# Nanobody substitutions at the Elongin-B interface

Target, Elongin-B: MDVFLMIRRKKTTIFIDAKESTTVGELKKVVEGILKTPPEDQKLFKDDEPLDDNKALGDCGFTSSTARAQAPATIGLAFKEEDGDTVEITPLSTPPELPDVMKPQEPAASHSAESAAS

Starting nanobody, numbered sequentially along the chain: EVQLVESGGGVVQPGGSLRLSCAASGFTFSDRDLYWYRQAAGIERELIASISTDGTTKYVDSVKGRFTISRDNSENTMYLQMNSLRAEDTGLYYCASLTSRRFGGLPVRAVYWGQGTLVTVSS

Predicted complex (target, then binder):
Amino acid sequence: MDVFLMIRRKKTTIFIDAKESTTVGELKKVVEGILKTPPEDQKLFKDDEPLDDNKALGDCGFTSSTARAQAPATIGLAFKEEDGDTVEITPLSTPPELPDVMKPQEPAASHSAESAAS
Amino acid sequence: EVQLVESGGGVVQPGGSLRLSCAASGFTFSDRDLYWYRQAAGIERELIASISTDGTTKYVDSVKGRFTISRDNSENTMYLQMNSLRAEDTGLYYCASLTSRRFGGLPVRAVYWGQGTLVTVSS
């Protein structure tokens, strides 16, 4: 089953279209490809709960009903060298709606549509 | 590290023009969709213009005909030409990059933001 995720740290948001069978370790490989931080220096969190590398996303509570394309589930990211186990998503760095949202998806486009005075 | 640095903001009179730049480093510029956002005081950031990897541009109605987005892949820089500026164009202007690719067969989209450049339109 498909699950849709946002991995977030500071100014960065990584949207991933994954499966319930995708492992946390696989997500860390994606983060490595984007941010160039090795998986062993990464910590991923659901809310405040750390996620184990060997667990599938479904076993961590991410399902197709809770991690939807229009409402992706958030995974916090921390780097061990900086923050240890602390996840920091600063409000100043909070990304606005996904840029590609002018057209395709309802939740991602809602701010642009709302500002259009209709 | 991925960096987006906006510049070119300043104070300008109504009817004036400014050209904003967004210099990029730490990634392959030519494979990224690029975006300009603005934020007026007390308001959420709004997307105002986009330019895709193939050069296709899109604008919100409030800036159509006045603003032009462009990119120069050889300089790793995106631009926003702003003409016929109005007081309501005052705000912080942010660039953002989006890349779409696959890692281990998973579709991935990554977004990174700059820190913004201030545009003030006042007499």

All structures here were computed, and every binding outcome was inferred from them rather than measured.

## CDR3 beside the target helix

The first variant, A110I, left predicted affinity about level with the starting design. Ala110, in the binder's CDR3 loop, lay against Ile34 on a target helix. Isoleucine kept that contact and reached target Ile14 on a neighboring strand, while binder Trp113 gained a backbone hydrogen bond to target Lys11. The added contacts brought no clear benefit, so the start remained the reference, the design to be edited and compared against.

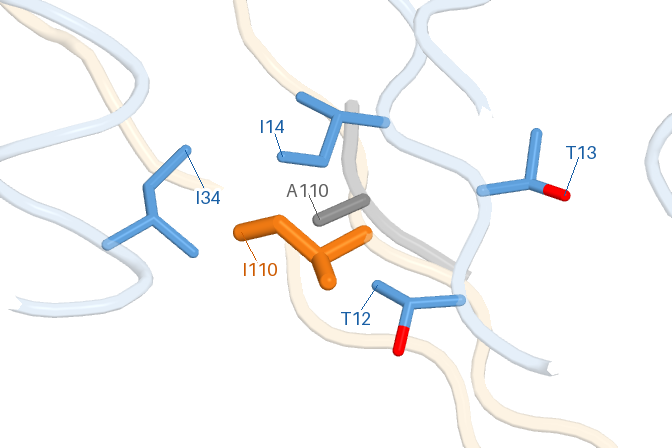
A110I near target Ile14 and Ile34, with the old side chain in gray, the new one in orange and target residues in blue. Each close-up shows one of several predicted models, with close polar atoms joined by dashes; the description keeps to bonds found in a majority of the models.

With F103I, predicted affinity rose. Both side chains at this CDR3 position rested on Val30, Gly33 and Ile34 of the target. The unchanged partners do not explain the gain, though a compact aliphatic group may have fitted this nonpolar surface better than a flat ring. This variant became the reference.

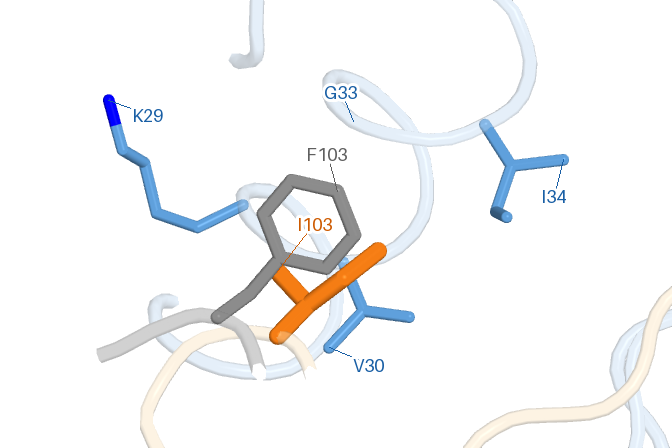
F103I beside target Val30, Gly33 and Ile34.

A110I, tried again with Ile103 present, was computed to be unfavorable and was dropped. Ile110 again reached target Ile14, and new contacts formed with target Leu98 and Pro99. However, binder Val108 lost target Ile16 and Ile34, and framework Arg45 lost target Pro96. The extra bulk may have displaced neighbors in this background.

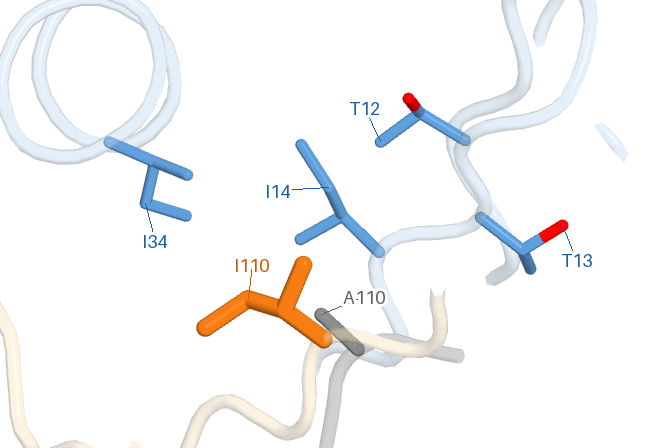
A110I with target Thr12, Thr13, Ile14 and Ile34.

Predicted affinity fell sharply with A110Q. Where alanine had touched target Ile34, the glutamine variant could not be placed reliably on the target. A plausible reason is that its polar amide had to shed water in a hydrophobic site offering few hydrogen-bond partners.

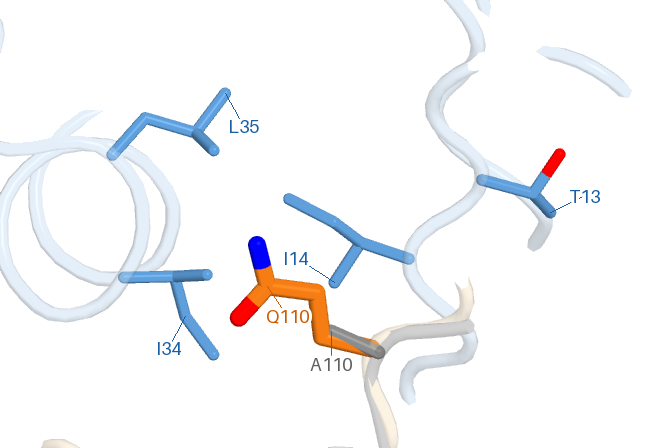
A110Q near target Ile14, Ile34 and Leu35.

## CDR3 along the target strand

P107D made little difference to predicted affinity and was not retained. Binder Pro107 had leaned on target Asp17 and shared a backbone hydrogen bond with it. Aspartate preserved the bond but put two negative charges close together. Binder Arg109 gained a salt bridge to the same Asp17, perhaps offsetting the repulsion, and framework Tyr94 met target Leu92.

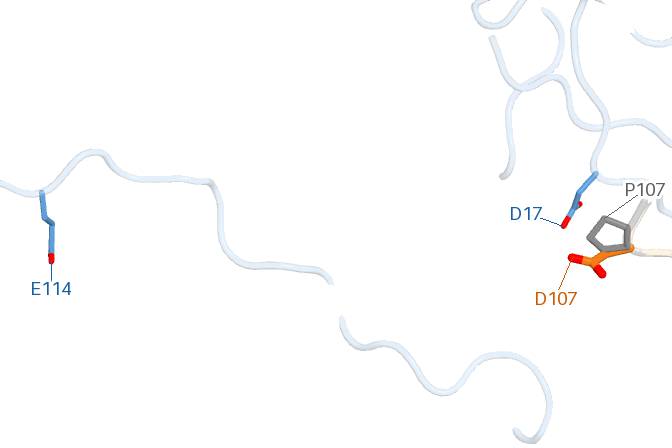
P107D with target Asp17 and Glu114.

R109I was also computed to be neutral, and the reference stood. Binder Arg109 had hydrogen-bonded to the backbone of target Met102 and Lys103. Isoleucine gave up those bonds but still touched Met102 and kept the main-chain bond to target Phe15. This suggested that backbone pairing mattered more here than the charged side chain.

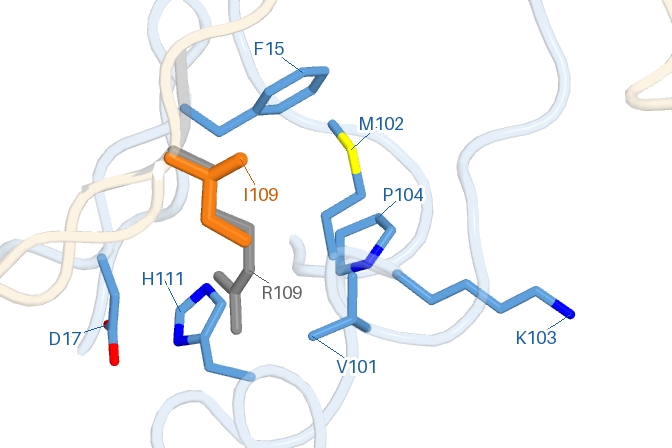
R109I among target Phe15, Asp17, Met102 and Lys103.

The double substitution R101V/R109Q was computed to be strongly unfavorable. Binder Arg101 had rested on target Ile34, near the like charge of Lys36, while Arg109 had engaged target Phe15, Met102 and Lys103. No dependable binding geometry emerged for the variant. The earlier tolerance of R109I casts some suspicion on R101V, but neither of these substitutions was tested alone.

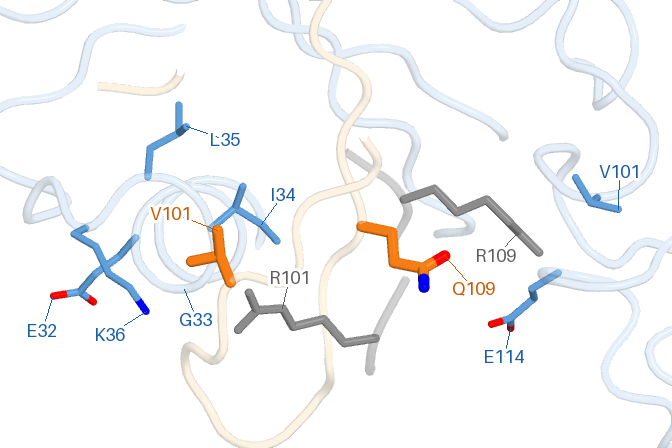
R101V/R109Q laid onto the reference pose, with target Ile34, Lys36 and Val101.

V111T lowered predicted affinity. Binder Val111 had paired with the backbone of target Thr13 and nestled against Phe15 and Met102. Threonine kept the first two partners, but the binder shifted and target Leu98 replaced Met102. Threonine is nearly valine's shape with a hydroxyl in place of a methyl, so polarity in nonpolar surroundings was the likely cost.

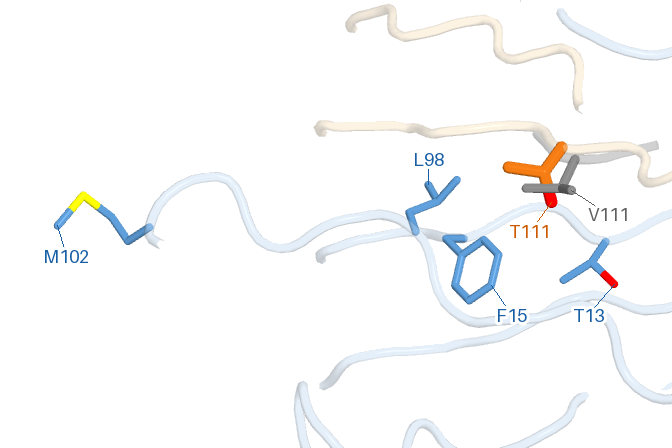
V111T with target Thr13, Phe15, Leu98 and Met102.

Predicted affinity held steady with V108A. Binder Val108 had contacted target Ile16, Val30 and Ile34, spanning strand and helix, whereas alanine only grazed them. Binder Leu106 picked up Val30, which may have compensated. The reference still carried F103I alone.

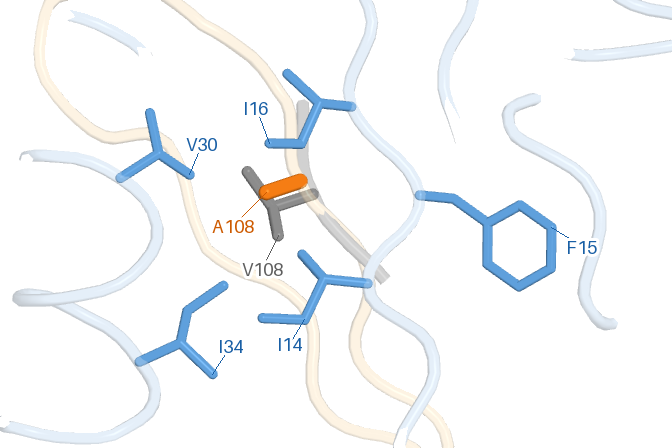
V108A facing target Ile16, Val30 and Ile34.

## CDR1 and the span of CDR3

With R32Y/A110I, predicted affinity rose by a large margin, and the pair joined F103I in the reference. Binder position 32, in CDR1, had no consistent target contact as either arginine or tyrosine, and position 110 still lay on target Ile34. The binder shifted, its Ile103 losing target Gly33 and its Val108 losing target Val30 and Ile34.

These contacts do not account for the gain. A110I alone had been unfavorable in the same background, so Tyr32 evidently mattered, perhaps by influencing loop conformation. Whether it would have helped without Ile110 was not tested.

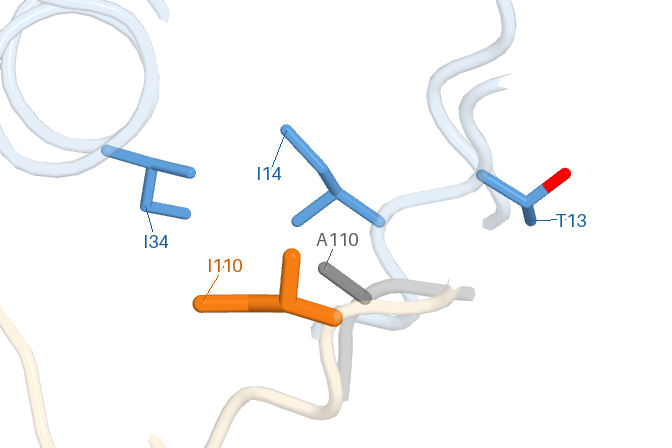
The A110I substitution of R32Y/A110I, with target Thr13, Ile14 and Ile34.

L106M/Y112H produced no clear change in predicted affinity and was set aside. Binder Met106 retained leucine's contact with target Ile16 and extended to Ala18 and Thr22. Binder His112 added a hydrogen bond to target Thr12 but lacked tyrosine's contact with Leu35, and framework Tyr37 lost target Pro96. Gains and losses may have cancelled.

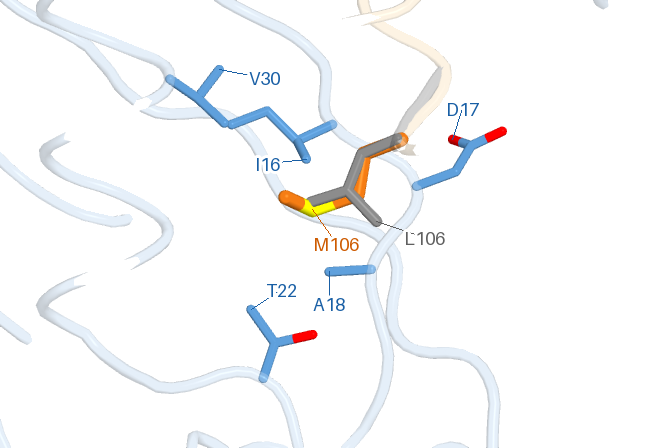
The L106M substitution of L106M/Y112H, near target Ile16, Ala18 and Thr22.

For P107A/I110R, predicted affinity fell steeply. Binder Pro107 had sat on target Asp17 and Ile110 on Ile34, but the variant yielded no trustworthy complex. Position 107 had already tolerated aspartate, making a long, charged arginine at the hydrophobic site the likelier cause, although the pair did not isolate it.

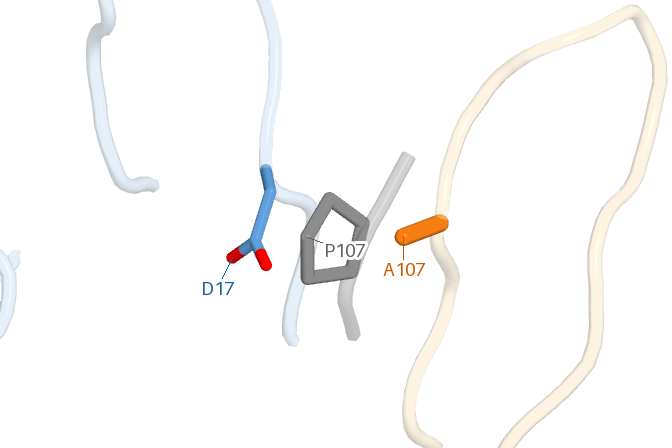
The P107A substitution of P107A/I110R, beside target Asp17.

R109P was computed to be highly unfavorable. Binder Arg109 had shared a backbone hydrogen bond with target Phe15 and touched both Phe15 and Leu98. With proline, the binder's placement became uncertain. Proline lacks a backbone NH and restricts the chain's geometry, so it probably disrupted the strand pairing that isoleucine had preserved.

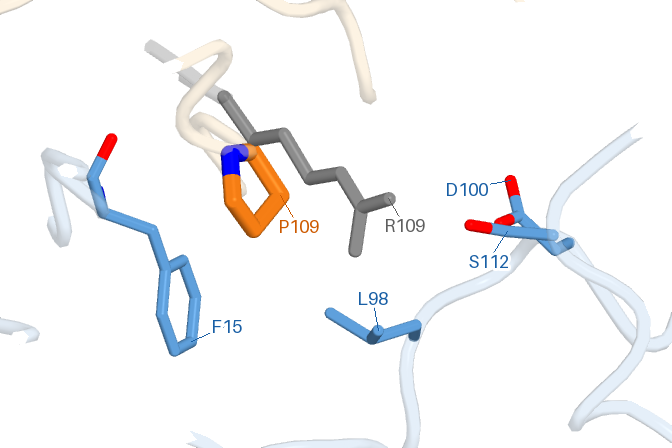
R109P superimposed on the reference pose, with target Phe15 and Leu98.

## The target's C-terminal stretch and the adjoining strand

S50M left predicted affinity essentially unchanged and was not carried forward. Ser50, in the binder's CDR2, had no persistent target partner, whereas the longer methionine reached target Met102. That extra nonpolar contact apparently contributed little.

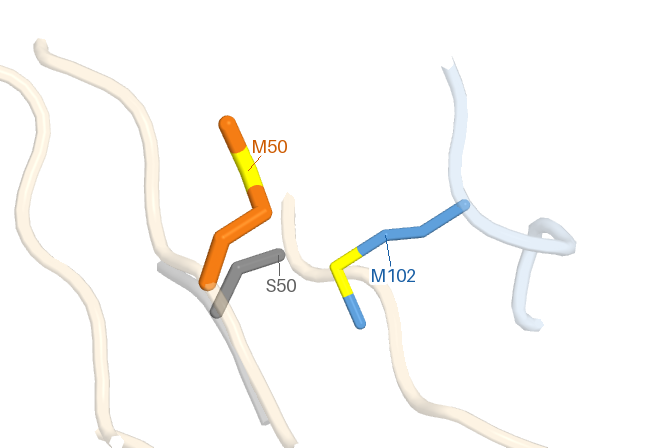
S50M beside target Met102.

Predicted affinity fell far below the reference with D33Y/I110M. Asp33 in the binder's CDR1 had formed a salt bridge with target Lys103, and tyrosine found no lasting contact in its place. Met110 still touched target Ile34. The binder shifted, its Ile103 regaining target Gly33 while its Glu1 lost both a salt bridge to target Arg9 and a like-charge approach to Glu82. Lost charge pairing and methionine's flexibility could each have contributed.

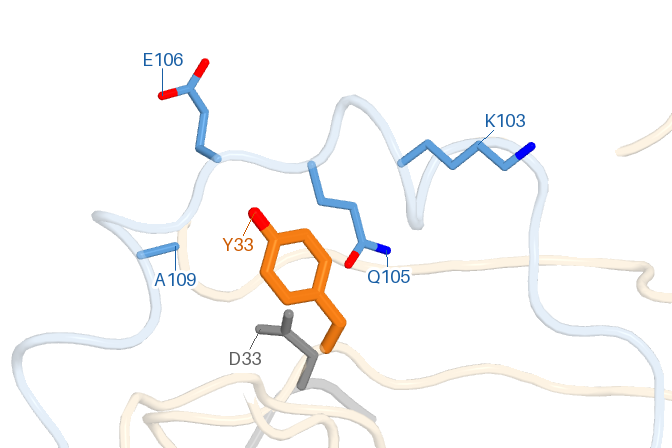
The D33Y substitution of D33Y/I110M, near target Lys103, Gln105 and Glu106.

V108T/I110P was computed to be very unfavorable. Binder Val108 and Ile110 had contacted target Ile16 and Ile34, respectively, and the variant had no credible docked arrangement. Threonine added polarity at a nonpolar contact, while proline may have distorted the chain between the backbone bonds at positions 109 and 111. Their effects could not be separated.

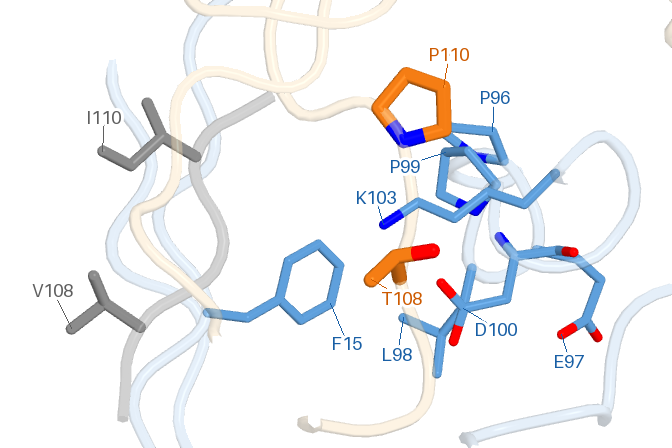
V108T/I110P overlaid on the reference pose, with target Phe15, Pro96 and Leu98.

With S50M/V111L, predicted affinity stayed about the same, and the reference was kept. The binder shifted, and this time its Met50, like serine, made no consistent contact. Leu111 preserved valine's backbone bond to target Thr13 and its contact with Phe15. Set beside V111T, this suggested that nonpolar character mattered more than exact size.

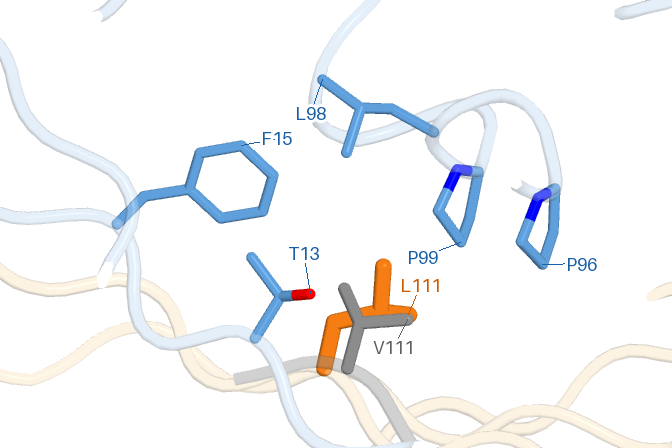
The V111L substitution of S50M/V111L, near target Thr13, Phe15 and Leu98.

## The interface as a whole

The highest-ranked design carried R32Y/F103I/A110I. Its predicted affinity was far above that of the start, and its interface was modelled with confidence.

Final sequence: EVQLVESGGGVVQPGGSLRLSCAASGFTFSDYDLYWYRQAAGIERELIASISTDGTTKYVDSVKGRFTISRDNSENTMYLQMNSLRAEDTGLYYCASLTSRRIGGLPVRIVYWGQGTLVTVSS

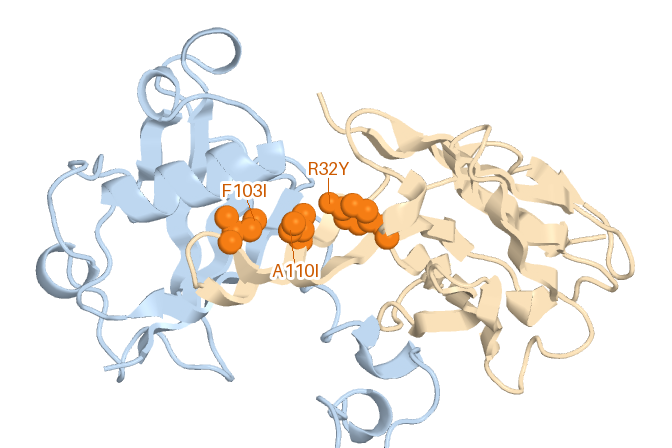
The final complex, with Elongin-B in pale blue, the nanobody in pale orange and the R32Y/F103I/A110I side chains as orange spheres.

The predictions favored a binder that ran alongside the target's strand, with positions 107, 109, 111 and 113 making backbone hydrogen bonds to target Asp17, Phe15, Thr13 and Lys11. Side chains at 107 and 109 had some freedom, while 111 did best with valine or leucine against target Phe15.

Against the target helix at Val30 and Ile34, the predictions preferred isoleucine to phenylalanine at binder position 103. Position 110 suited alanine or isoleucine, with isoleucine coming out ahead only alongside Tyr32. Binder positions 50, 106, 108 and 112 tolerated some change, but added contacts alone did not ensure a gain.

The predictions argued against polar side chains at binder positions 110 and 111 and against proline at 109. Less certainly, because the evidence came from paired substitutions, they favored avoiding arginine, methionine and proline at 110, keeping binder Arg101, and preserving the salt bridge from binder Asp33 to target Lys103.